The target is an ankyrin repeat domain-containing protein from Actinomycetota.

Target sequence: MSASDQLSLTLGPCFAVAVEDRFSPGLTGRTDRDYLSPPQPRDDALTLAALLLDSGADLDGDGPWQRALAGGRRTVRLVETDD

Starting nanobody, numbered sequentially along the chain: QVQLVESGGGLVQPGGSLRLSCAASGFTYDPDDIVMMGWFRQAPGQGLEAVAAILVSVGITYYADSVKGRFTISRDNSKNTLYLQMNSLRAEDTAVYYCAAQLDGWSFRPESFDYWGQGTLVTVSS

Computed backbone of the complex, before any changes:
């Protein structure tokens, strides 16, 4: 339990995880949403992306990757940052 | 509707430990939502500082550099309770600690957190 993953912001090439959720109009009452994670090392960003996709397999590349949501679809990708 | 109630603060000697708790009520969300809970602190005469946060649905945690390796944020899924285990406490950790929740976002800025507890005082003094 106390062994939760810890993400650390570091200098050098970092990646943010971009998430786009899109929902069918009028079906769920939910609105489209866009999120961007804090910058983090690439391996940490890939781990976060896999969790947001509910993926059992390691991800490769920068995406985009997609999964179904209830009444919608999530698209996840990595975006390189200068920080 | 959402209420956050902190407990567990107190007086402790340097090197000691405390565990803060934050009981959440009225706190509901879709399992796929990006929801963040976290702890902020404010020392006398200072601004609010983010201490630790957790993305509730996926369990990913974030820590300020000043507390990494000493503090652990965690959440009890069954009780909707957030914890902050504070070990190896130092005088500079003295502050009022606040529990906060952000129901639709991924920001560490205090302005982005929608709900706040009343705060609990932690004093680290020999």
């Amino acid at each position: 339990m106390s062994a939760s993953d810890q993400l650390s912001l570091t200098l050098g090439p970092c990646f943010a995880v971009a998430v786009e959720d899109r929902f069918s109009p009028g079906l769920t009452g939910r609105t489209d949403r866009d999120y961007l994670s804090p910058p983090q090392p690439r391996d940490d960003a890939l781990t976060l992306a896999a969790l947001l996709l509910d993926s059992g397999a390691d991800l490769d590349g920068d995406g985009p990757w997609q999964r179904a949501l209830a009444g919608g679809r999530r698209t996840v990708r990595l975006v390189e940052t200068d920080d | 509707q959402v209420q956050l109630v902190e407990s567990g603060g107190g007086l402790v000697q340097p090197g000691g430990s405390l565990r803060l708790s934050c009981a959440a009520s009225g706190f509901t969300y879709d399992p796929d939502d990006i929801v963040m809970m976290g702890w902020f602190r404010q020392a006398p005469g200072q601004g609010l500082e983010a201490v630790a946060a957790i993305l509730v649905s996926v369990g990913i945690t974030y820590y300020a550099d000043s507390v990494k390796g000493r503090f652990t944020i965690s959440r009890d899924n069954s009780k909707n309770t957030l914890y902050l285990q504070m070990n190896s406490l130092r005088a500079e950790d003295t502050a009022v600690y606040y529990c906060a929740a952000q129901l639709d976002g991924w920001s560490f800025r205090p302005e982005s957190f929608d709900y706040w507890g009343q705060g609990t005082l932690v004093t680290v003094s020999s």

All structures and effects on binding are computed predictions, not measurements.

## Step 1: D32N, D33Y, Y62N

What happens when the nanobody takes D32N and D33Y in CDR1, along with Y62N in CDR2?

Result: Predicted affinity decreases sharply. In the starting design, binder D32 forms a salt bridge with target R67, D33 pairs with target R30 and R33, and Y62 rests against target L7 and P38. The variant cannot be placed reliably. Removing two negative charges opposite an arginine cluster is a plausible cause, but so is losing the tyrosine ring. The starting design remains the current lead.

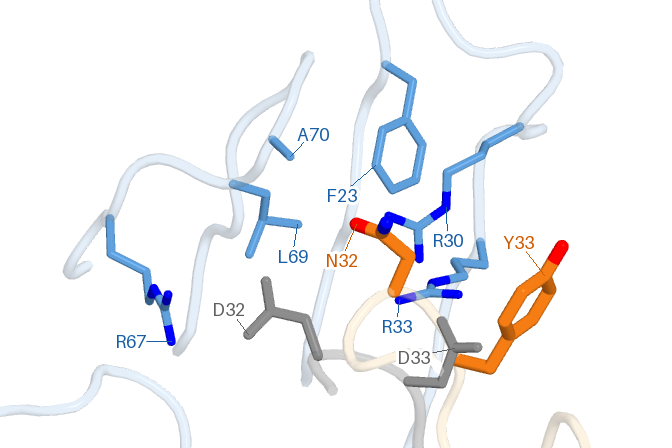
D32N and D33Y laid onto the earlier pose near target R30, R33 and R67, with old side chains gray, new ones orange and target residues blue. Throughout, dashed lines are the polar contacts of just the one model drawn; the text follows the consensus of the predictions, so the two can differ.

## Step 2: V58W, I60W, T61H

How does CDR2 respond to the larger side chains of V58W, I60W and T61H?

Result: The combination is predicted to be neutral and is not kept. Binder V58 and I60 both lie against target L51. In a shifted pose, W58 meets target L52 and R74, and W60 meets target L48, while position 61 has no consistent partner before or after. Elsewhere, binder D32 loses its bonds to target R33 and R67, and D104 its hydrogen bond to target Y35. New packing and lost polar contacts may roughly cancel.

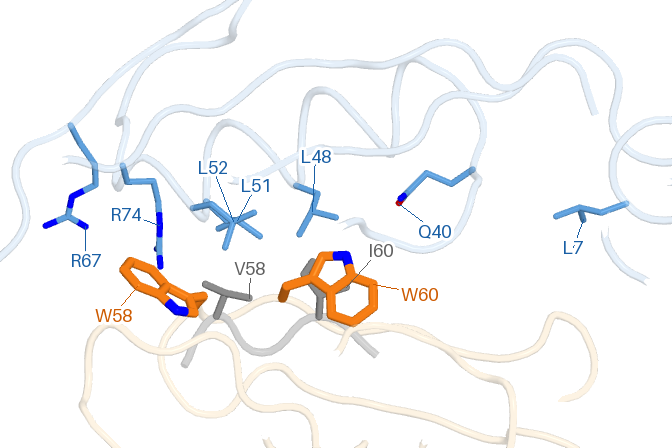
V58W and I60W beside target L48, L51, L52 and R74.

## Step 3: I60P, D104E, G105S

What does I60P in CDR2 do alongside D104E and G105S in CDR3?

Result: These substitutions are predicted to weaken binding and are dropped. In the current lead, I60 touches target L51, D104 packs against and hydrogen-bonds to target Y35, and G105 grazes the same ring. The variant's pose is uncertain. Proline may strain CDR2, or the larger CDR3 side chains may fit poorly, but their effects cannot be separated here.

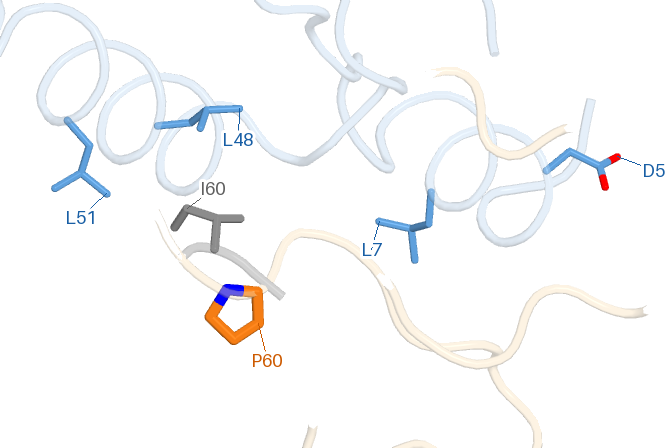
I60P near target L7, L48 and L51.

## Step 4: D30P, D32P, F108L

How does the nanobody fare with D30P and D32P in CDR1 and F108L in CDR3?

Result: The set is predicted to be strongly deleterious, so the current lead stays. Binder D30 and D32 ordinarily form salt bridges with target R30 and R67, and F108 lies against target P38. No dependable pose emerges. Proline has no charge and restricts the backbone, so it could also disturb the hydrogen bonds from the D32 backbone to target R33 and R74.

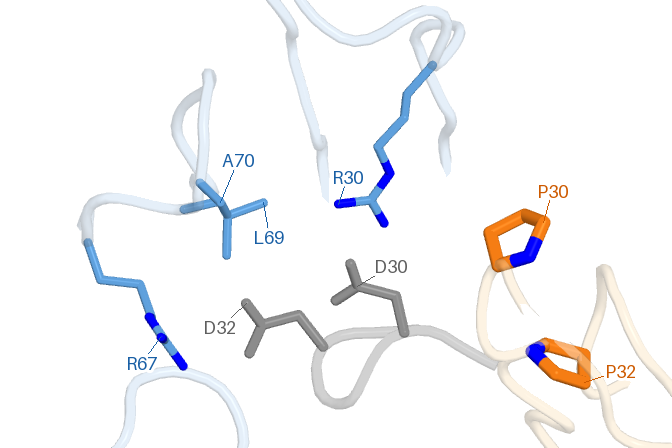
D30P and D32P laid onto the earlier pose, near target R30, R67 and L69.

## Step 5: T61A, W106F

What comes of shrinking two side chains, with T61A in CDR2 and W106F in CDR3?

Result: Predicted affinity is about the same, and neither substitution is retained. Binder W106 spans target Y35 through P38 and reaches helix residues L48 and L52. Phenylalanine keeps only target Y35, L36 and S37, which suggests that this stretch is the important part of the contact. Binder position 61 still has no steady partner, and D32 loses its backbone hydrogen bond to target R33.

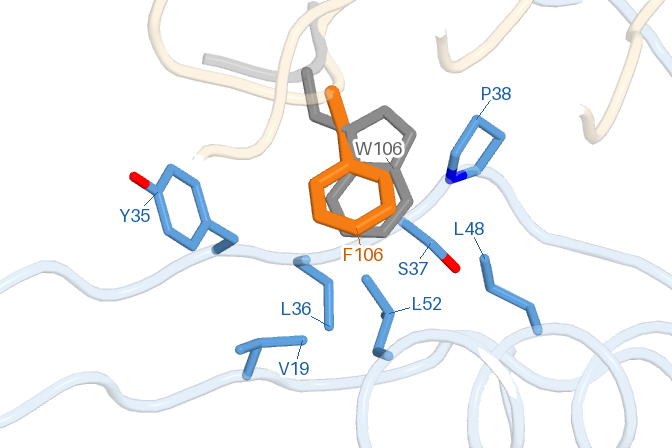
W106F among target Y35, L36, S37, P38, L48 and L52.

## Step 6: V58I, D104P

What is the effect of pairing V58I in CDR2 with D104P in CDR3?

Result: The pair is predicted to be neutral, leaving the current lead in place. Isoleucine's extra carbon lets binder position 58 reach target L52 as well as L51. Binder P104 packs against target R33 and Y35 but lacks the aspartate's hydrogen bond to Y35, and the D32 backbone lets go of target R33. Added nonpolar contact may make up for those bonds.

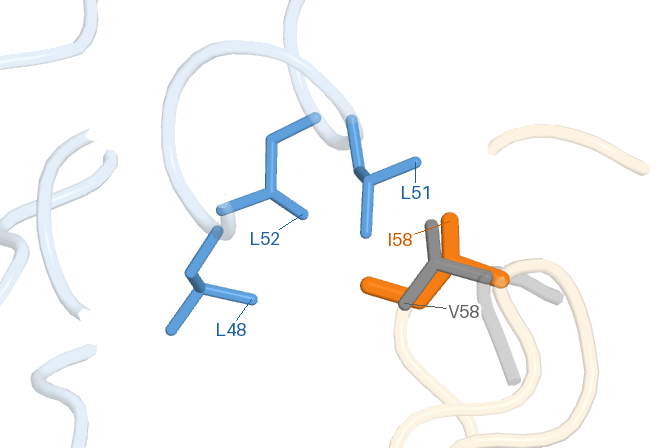
V58I next to target L48, L51 and L52.

## Step 7: I60P

What does I60P in CDR2 do on its own?

Result: It is predicted to weaken binding greatly and is discarded. Isoleucine offers a hydrophobic surface to target L51, whereas the proline variant has no trustworthy pose. Since tryptophan is accommodated here in step 2, the likelier problem is proline's constraint on the backbone. The contacts do not explain why the step 3 combination suffers less.

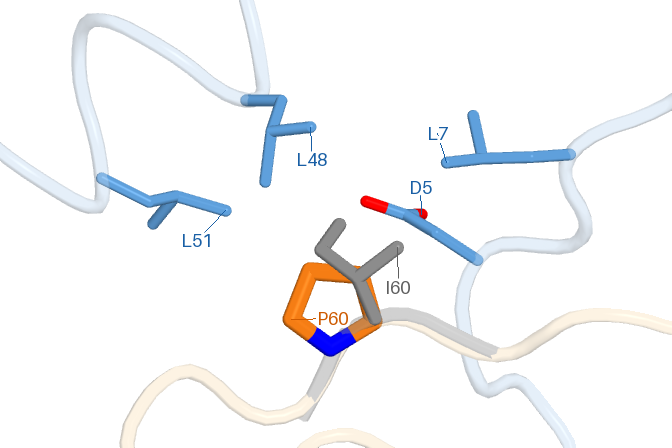
I60P laid onto the earlier pose, near target L48 and L51.

## Step 8: Y62L

How does an aliphatic side chain compare with an aromatic one, through Y62L in CDR2?

Result: Predicted affinity decreases, and tyrosine stays. Its ring lies against target L7 and P38, but leucine finds no lasting contact. The pose shifts, and binder F108 also comes away from target P38. Aromatic rings stack well on proline, so hydrophobicity alone may not be enough here.

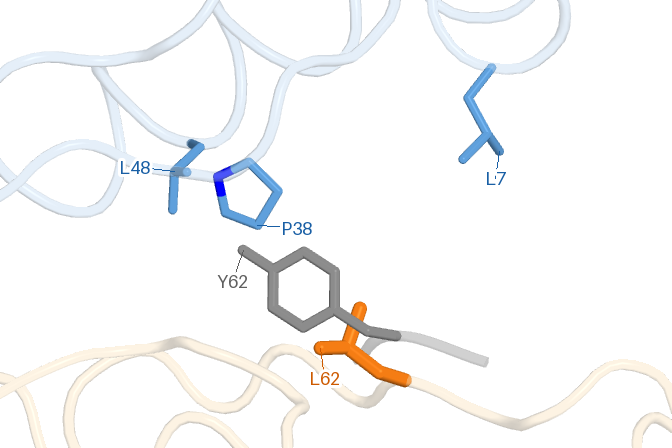
Y62L with target L7, P38 and L48.

## Step 9: Y62V

What about Y62V, a smaller, branched side chain at the same position?

Result: This substitution is predicted to be deleterious and is set aside. The variant's placement is unclear, but valine is probably too short to replace the tyrosine ring against target L7 and P38.

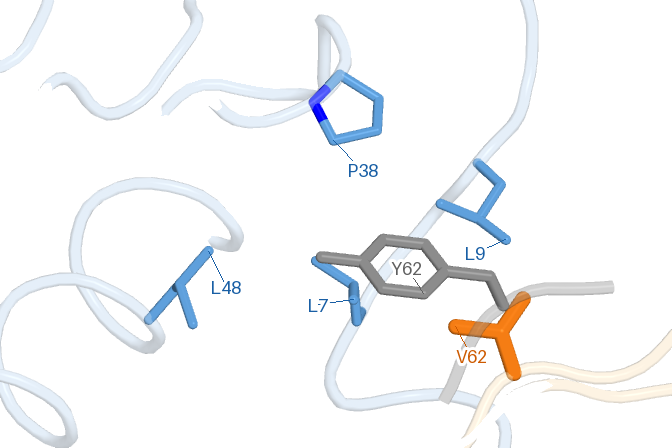
Y62V near target L7, L9 and P38.

## Step 10: W106F, F108W, R109D

What follows when CDR3 takes W106F, F108W and the charge reversal R109D?

Result: Predicted binding is essentially unchanged, so none is carried forward. In a shifted pose, binder F106 keeps target Y35, L36, S37 and L52 but gives up P38 and L48. Binder W108 sits on target P38 as phenylalanine does, suggesting that either ring can serve. Position 109 makes no regular contact with either charge. Binder I34 gains target R74, while D32 loses its backbone bond to target R33.

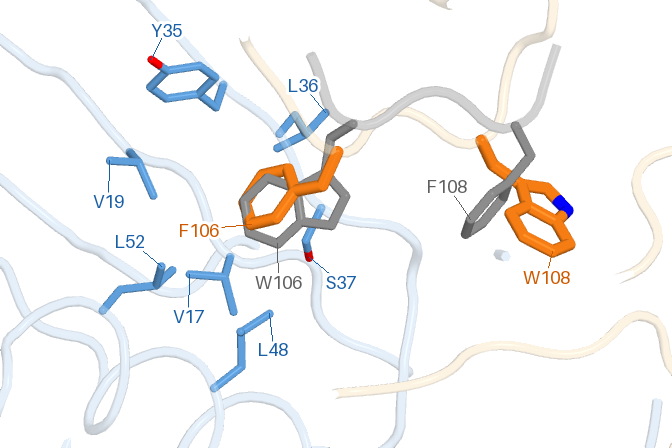
W106F and F108W with target Y35, L36, S37 and L52.

## Step 11: D33L, V58A, Y62N

How does D33L in CDR1 combine with V58A and Y62N in CDR2?

Result: A large decrease in predicted affinity rules out the set. There is no reliable model of the new contacts, but each substitution removes something the current lead uses. Leucine cannot form salt bridges with target R30 and R33, alanine offers less surface to target L51, and asparagine has no ring for target P38. Any of the three could contribute.

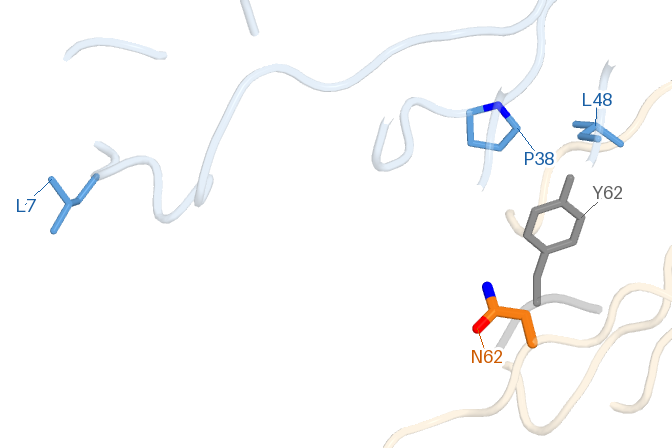
Y62N beside target L7, P38 and L48.

## Step 12: I34W, I60R

What do I34W in CDR1 and I60R in CDR2 do together?

Result: They are predicted to weaken binding, and both isoleucines stay. Binder I34 nestles among target V19, Y35 and L52, while I60 meets target L51. The variant does not settle into a clear pose. Tryptophan may crowd the first site, and arginine may bring an unwelcome charge to the second.

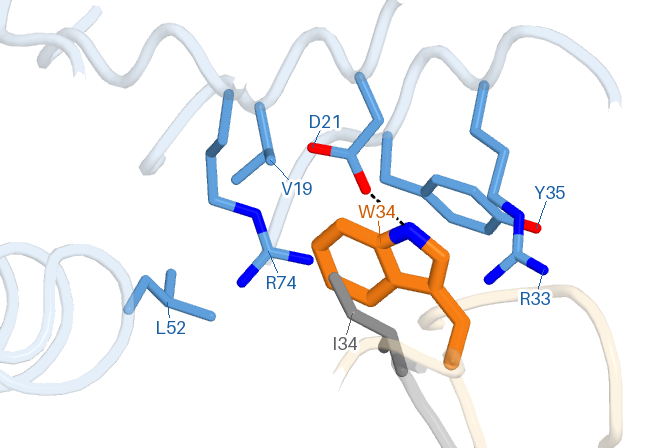
I34W among target V19, Y35, L52 and R74.

## Step 13: Y62K

How does a positive charge in CDR2, introduced by Y62K, affect the design?

Result: Y62K is predicted to be strongly deleterious and is not kept. No convincing pose is found. A flexible, charged lysine seems ill suited to the nonpolar surface of target L7 and P38. Together with the leucine and valine variants, this points to a preference for the tyrosine ring.

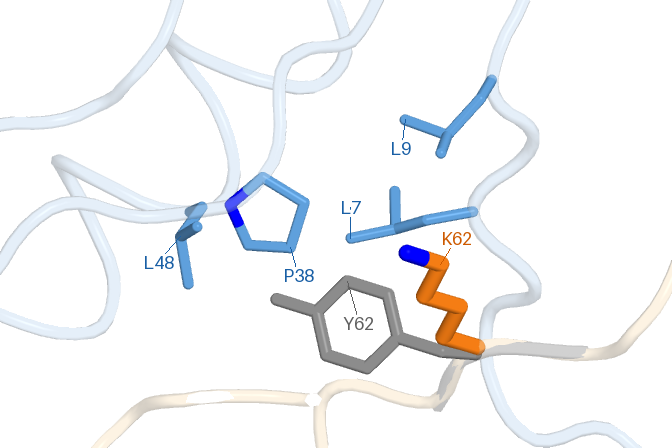
Y62K laid onto the earlier pose, near target L7, L9 and P38.

## Step 14: D104F

What happens when D104F exchanges an acid for an aromatic ring in CDR3?

Result: Predicted affinity increases, and this variant becomes the current lead. Aspartate touches and hydrogen-bonds to target Y35. Phenylalanine gives up that bond but packs against both target Y35 and R33, whose flat groups plausibly suit a ring. Binder D32 also changes partners, gaining a salt bridge with target R30 while losing the one with R67 and its backbone bond to R33.

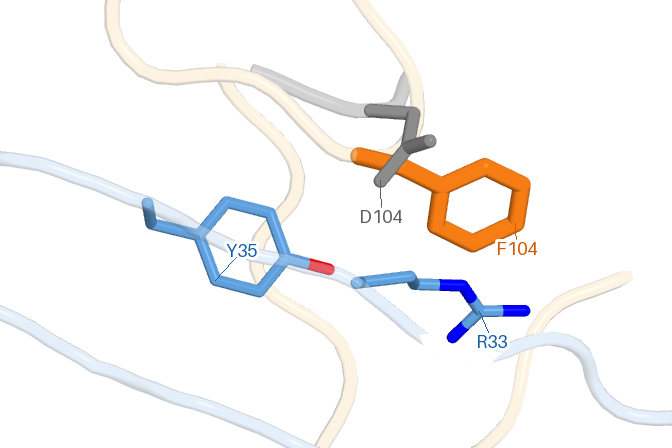
D104F beside target R33 and Y35.

## Step 15: L55I, I60V

With F104 in place, what do the conservative CDR2 substitutions L55I and I60V do?

Result: The pair is predicted to be beneficial, and both join the current lead. Binder L55 only grazes target L48, and I55 has no steady contact. Where I60 packs against target L51, V60 merely brushes L48 and L51. The pose shifts, however, and binder V58 gains target L52. The benefit may come from reseating the loop on the helix, though neither substitution can be credited alone.

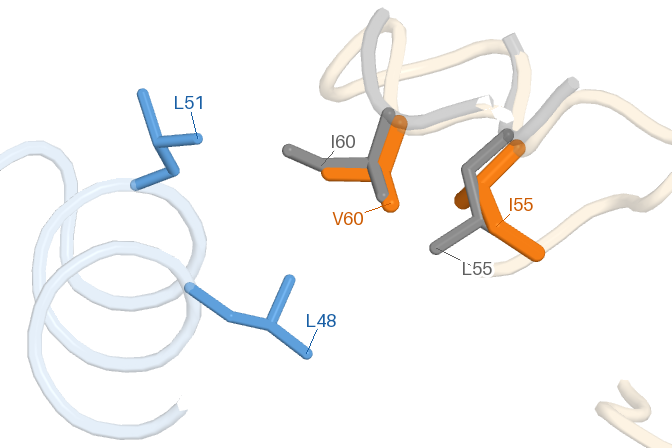
L55I and I60V near target L48 and L51.

## Step 16: F104D, G105S, W106F

How does the design fare when F104D restores the CDR3 aspartate, alongside G105S and W106F?

Result: Predicted affinity decreases, so the step 15 design remains the current lead. Binder F104 packs against target R33 and Y35, but aspartate only skims that strand. S105, like glycine, grazes target Y35, and F106 loses target P38 and L48. As the pose shifts, binder V58 leaves target L52, although I34 gains target R74 and both I55 and V60 gain target L48. Given step 14, losing the ring at 104 is a likely contributor.

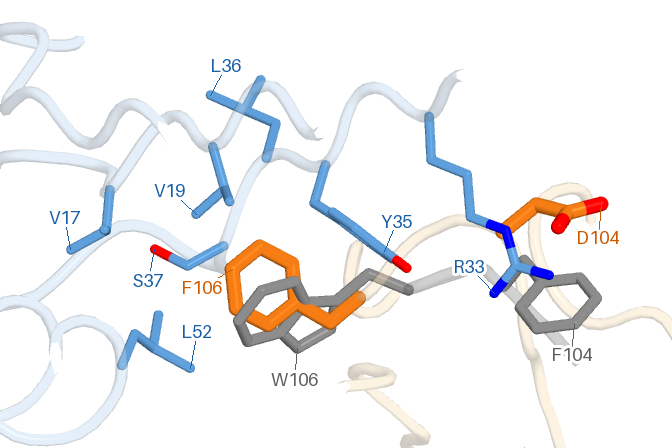
F104D and W106F with target R33, Y35, L36, S37 and L52.

## Step 17: V56I, F104H, W106M

What is the effect of V56I in CDR2 with F104H and W106M in CDR3?

Result: The trio is predicted to strengthen binding and enters the current lead. Binder H104 no longer packs against target Y35, but it stays against R33 and adds a hydrogen bond to it. M106 keeps only the tryptophan's contacts with target Y35, L36 and S37, and position 56 has no steady partner either way.

Binder I34 gains a backbone hydrogen bond to target Y35 and contact with R74, and I55 meets target L48, while D33 loses its salt bridge with target R33. A polar ring and a slimmer neighbor may let the loops fit more closely, but the individual contributions are unresolved.

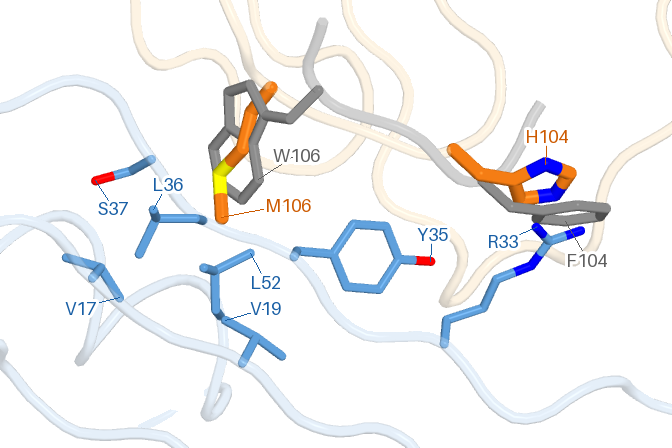
F104H and W106M beside target R33, Y35, L36 and S37.

## Step 18: I34L, V58F

What comes of I34L in CDR1 together with V58F in CDR2?

Result: Predicted affinity decreases steeply, and neither is adopted. Binder L34 still touches target Y35 and L52 but loses V19, R74 and the backbone hydrogen bond to Y35. F58 meets target L51 and L52 just as valine does, while binder V60 loses target L48. The losses suggest that isoleucine's shape matters at 34, although the bulkier F58 may also disturb the fit.

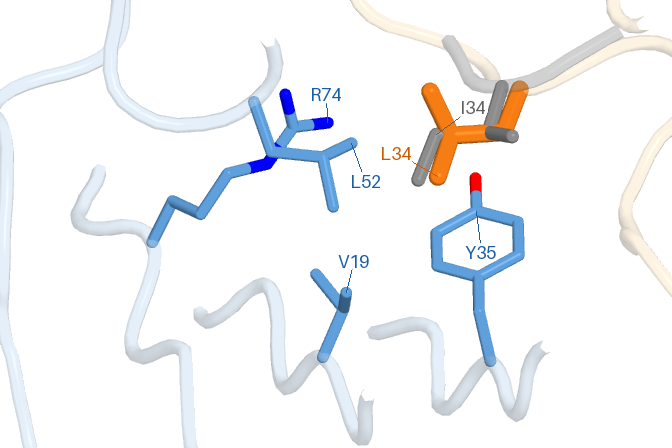
I34L among target V19, Y35, L52 and R74.

## The resulting design

The best design overall comes from step 17. It carries L55I, V56I, I60V, D104H and W106M, has a confidently modelled interface, and is predicted to bind far more strongly than the start.

Final sequence: QVQLVESGGGLVQPGGSLRLSCAASGFTYDPDDIVMMGWFRQAPGQGLEAVAAIIISVGVTYYADSVKGRFTISRDNSKNTLYLQMNSLRAEDTAVYYCAAQLHGMSFRPESFDYWGQGTLVTVSS

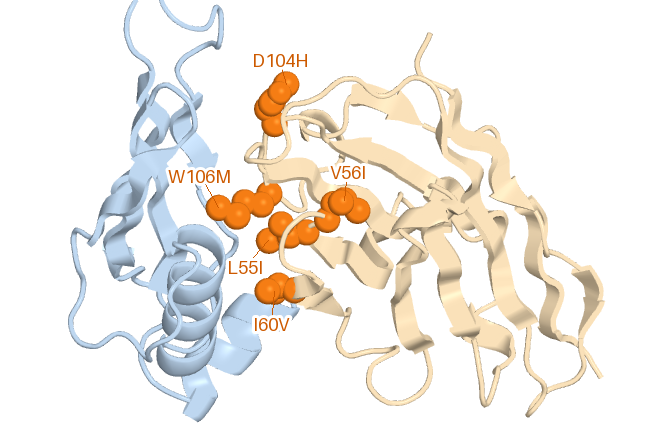
The whole final complex, with the target pale blue, the binder pale orange and side chains that differ from the start as orange spheres.

## What this target wants

The predictions favor an acidic CDR1 facing the target's arginines. In the final model, binder D30, D32 and D33 all form salt bridges with target R30, and D32 also pairs with target R67. Next to them, isoleucine is favored at binder 34, among target V19, Y35, L52 and R74. These positions change only in combinations, so their individual importance is inferred.

In CDR2, compact hydrophobic residues at 55, 58 and 60 suit the target helix bearing L48, L51 and L52. Binder Y62 outranks every replacement tried. In the final model it packs against target P38 and Q40 and hydrogen-bonds to Q40.

In CDR3, the predictions favor a ring at 104, phenylalanine or histidine, against target R33. Binder 106 calls for a hydrophobic side chain along target Y35, L36 and S37, though it need not be tryptophan, and an aromatic residue at binder 108 covers target P38.

The clearest things to avoid in the binder are proline at 60 and leucine, valine or especially lysine at 62. Combinations that strip out the CDR1 acids or replace I34 are also predicted to weaken binding.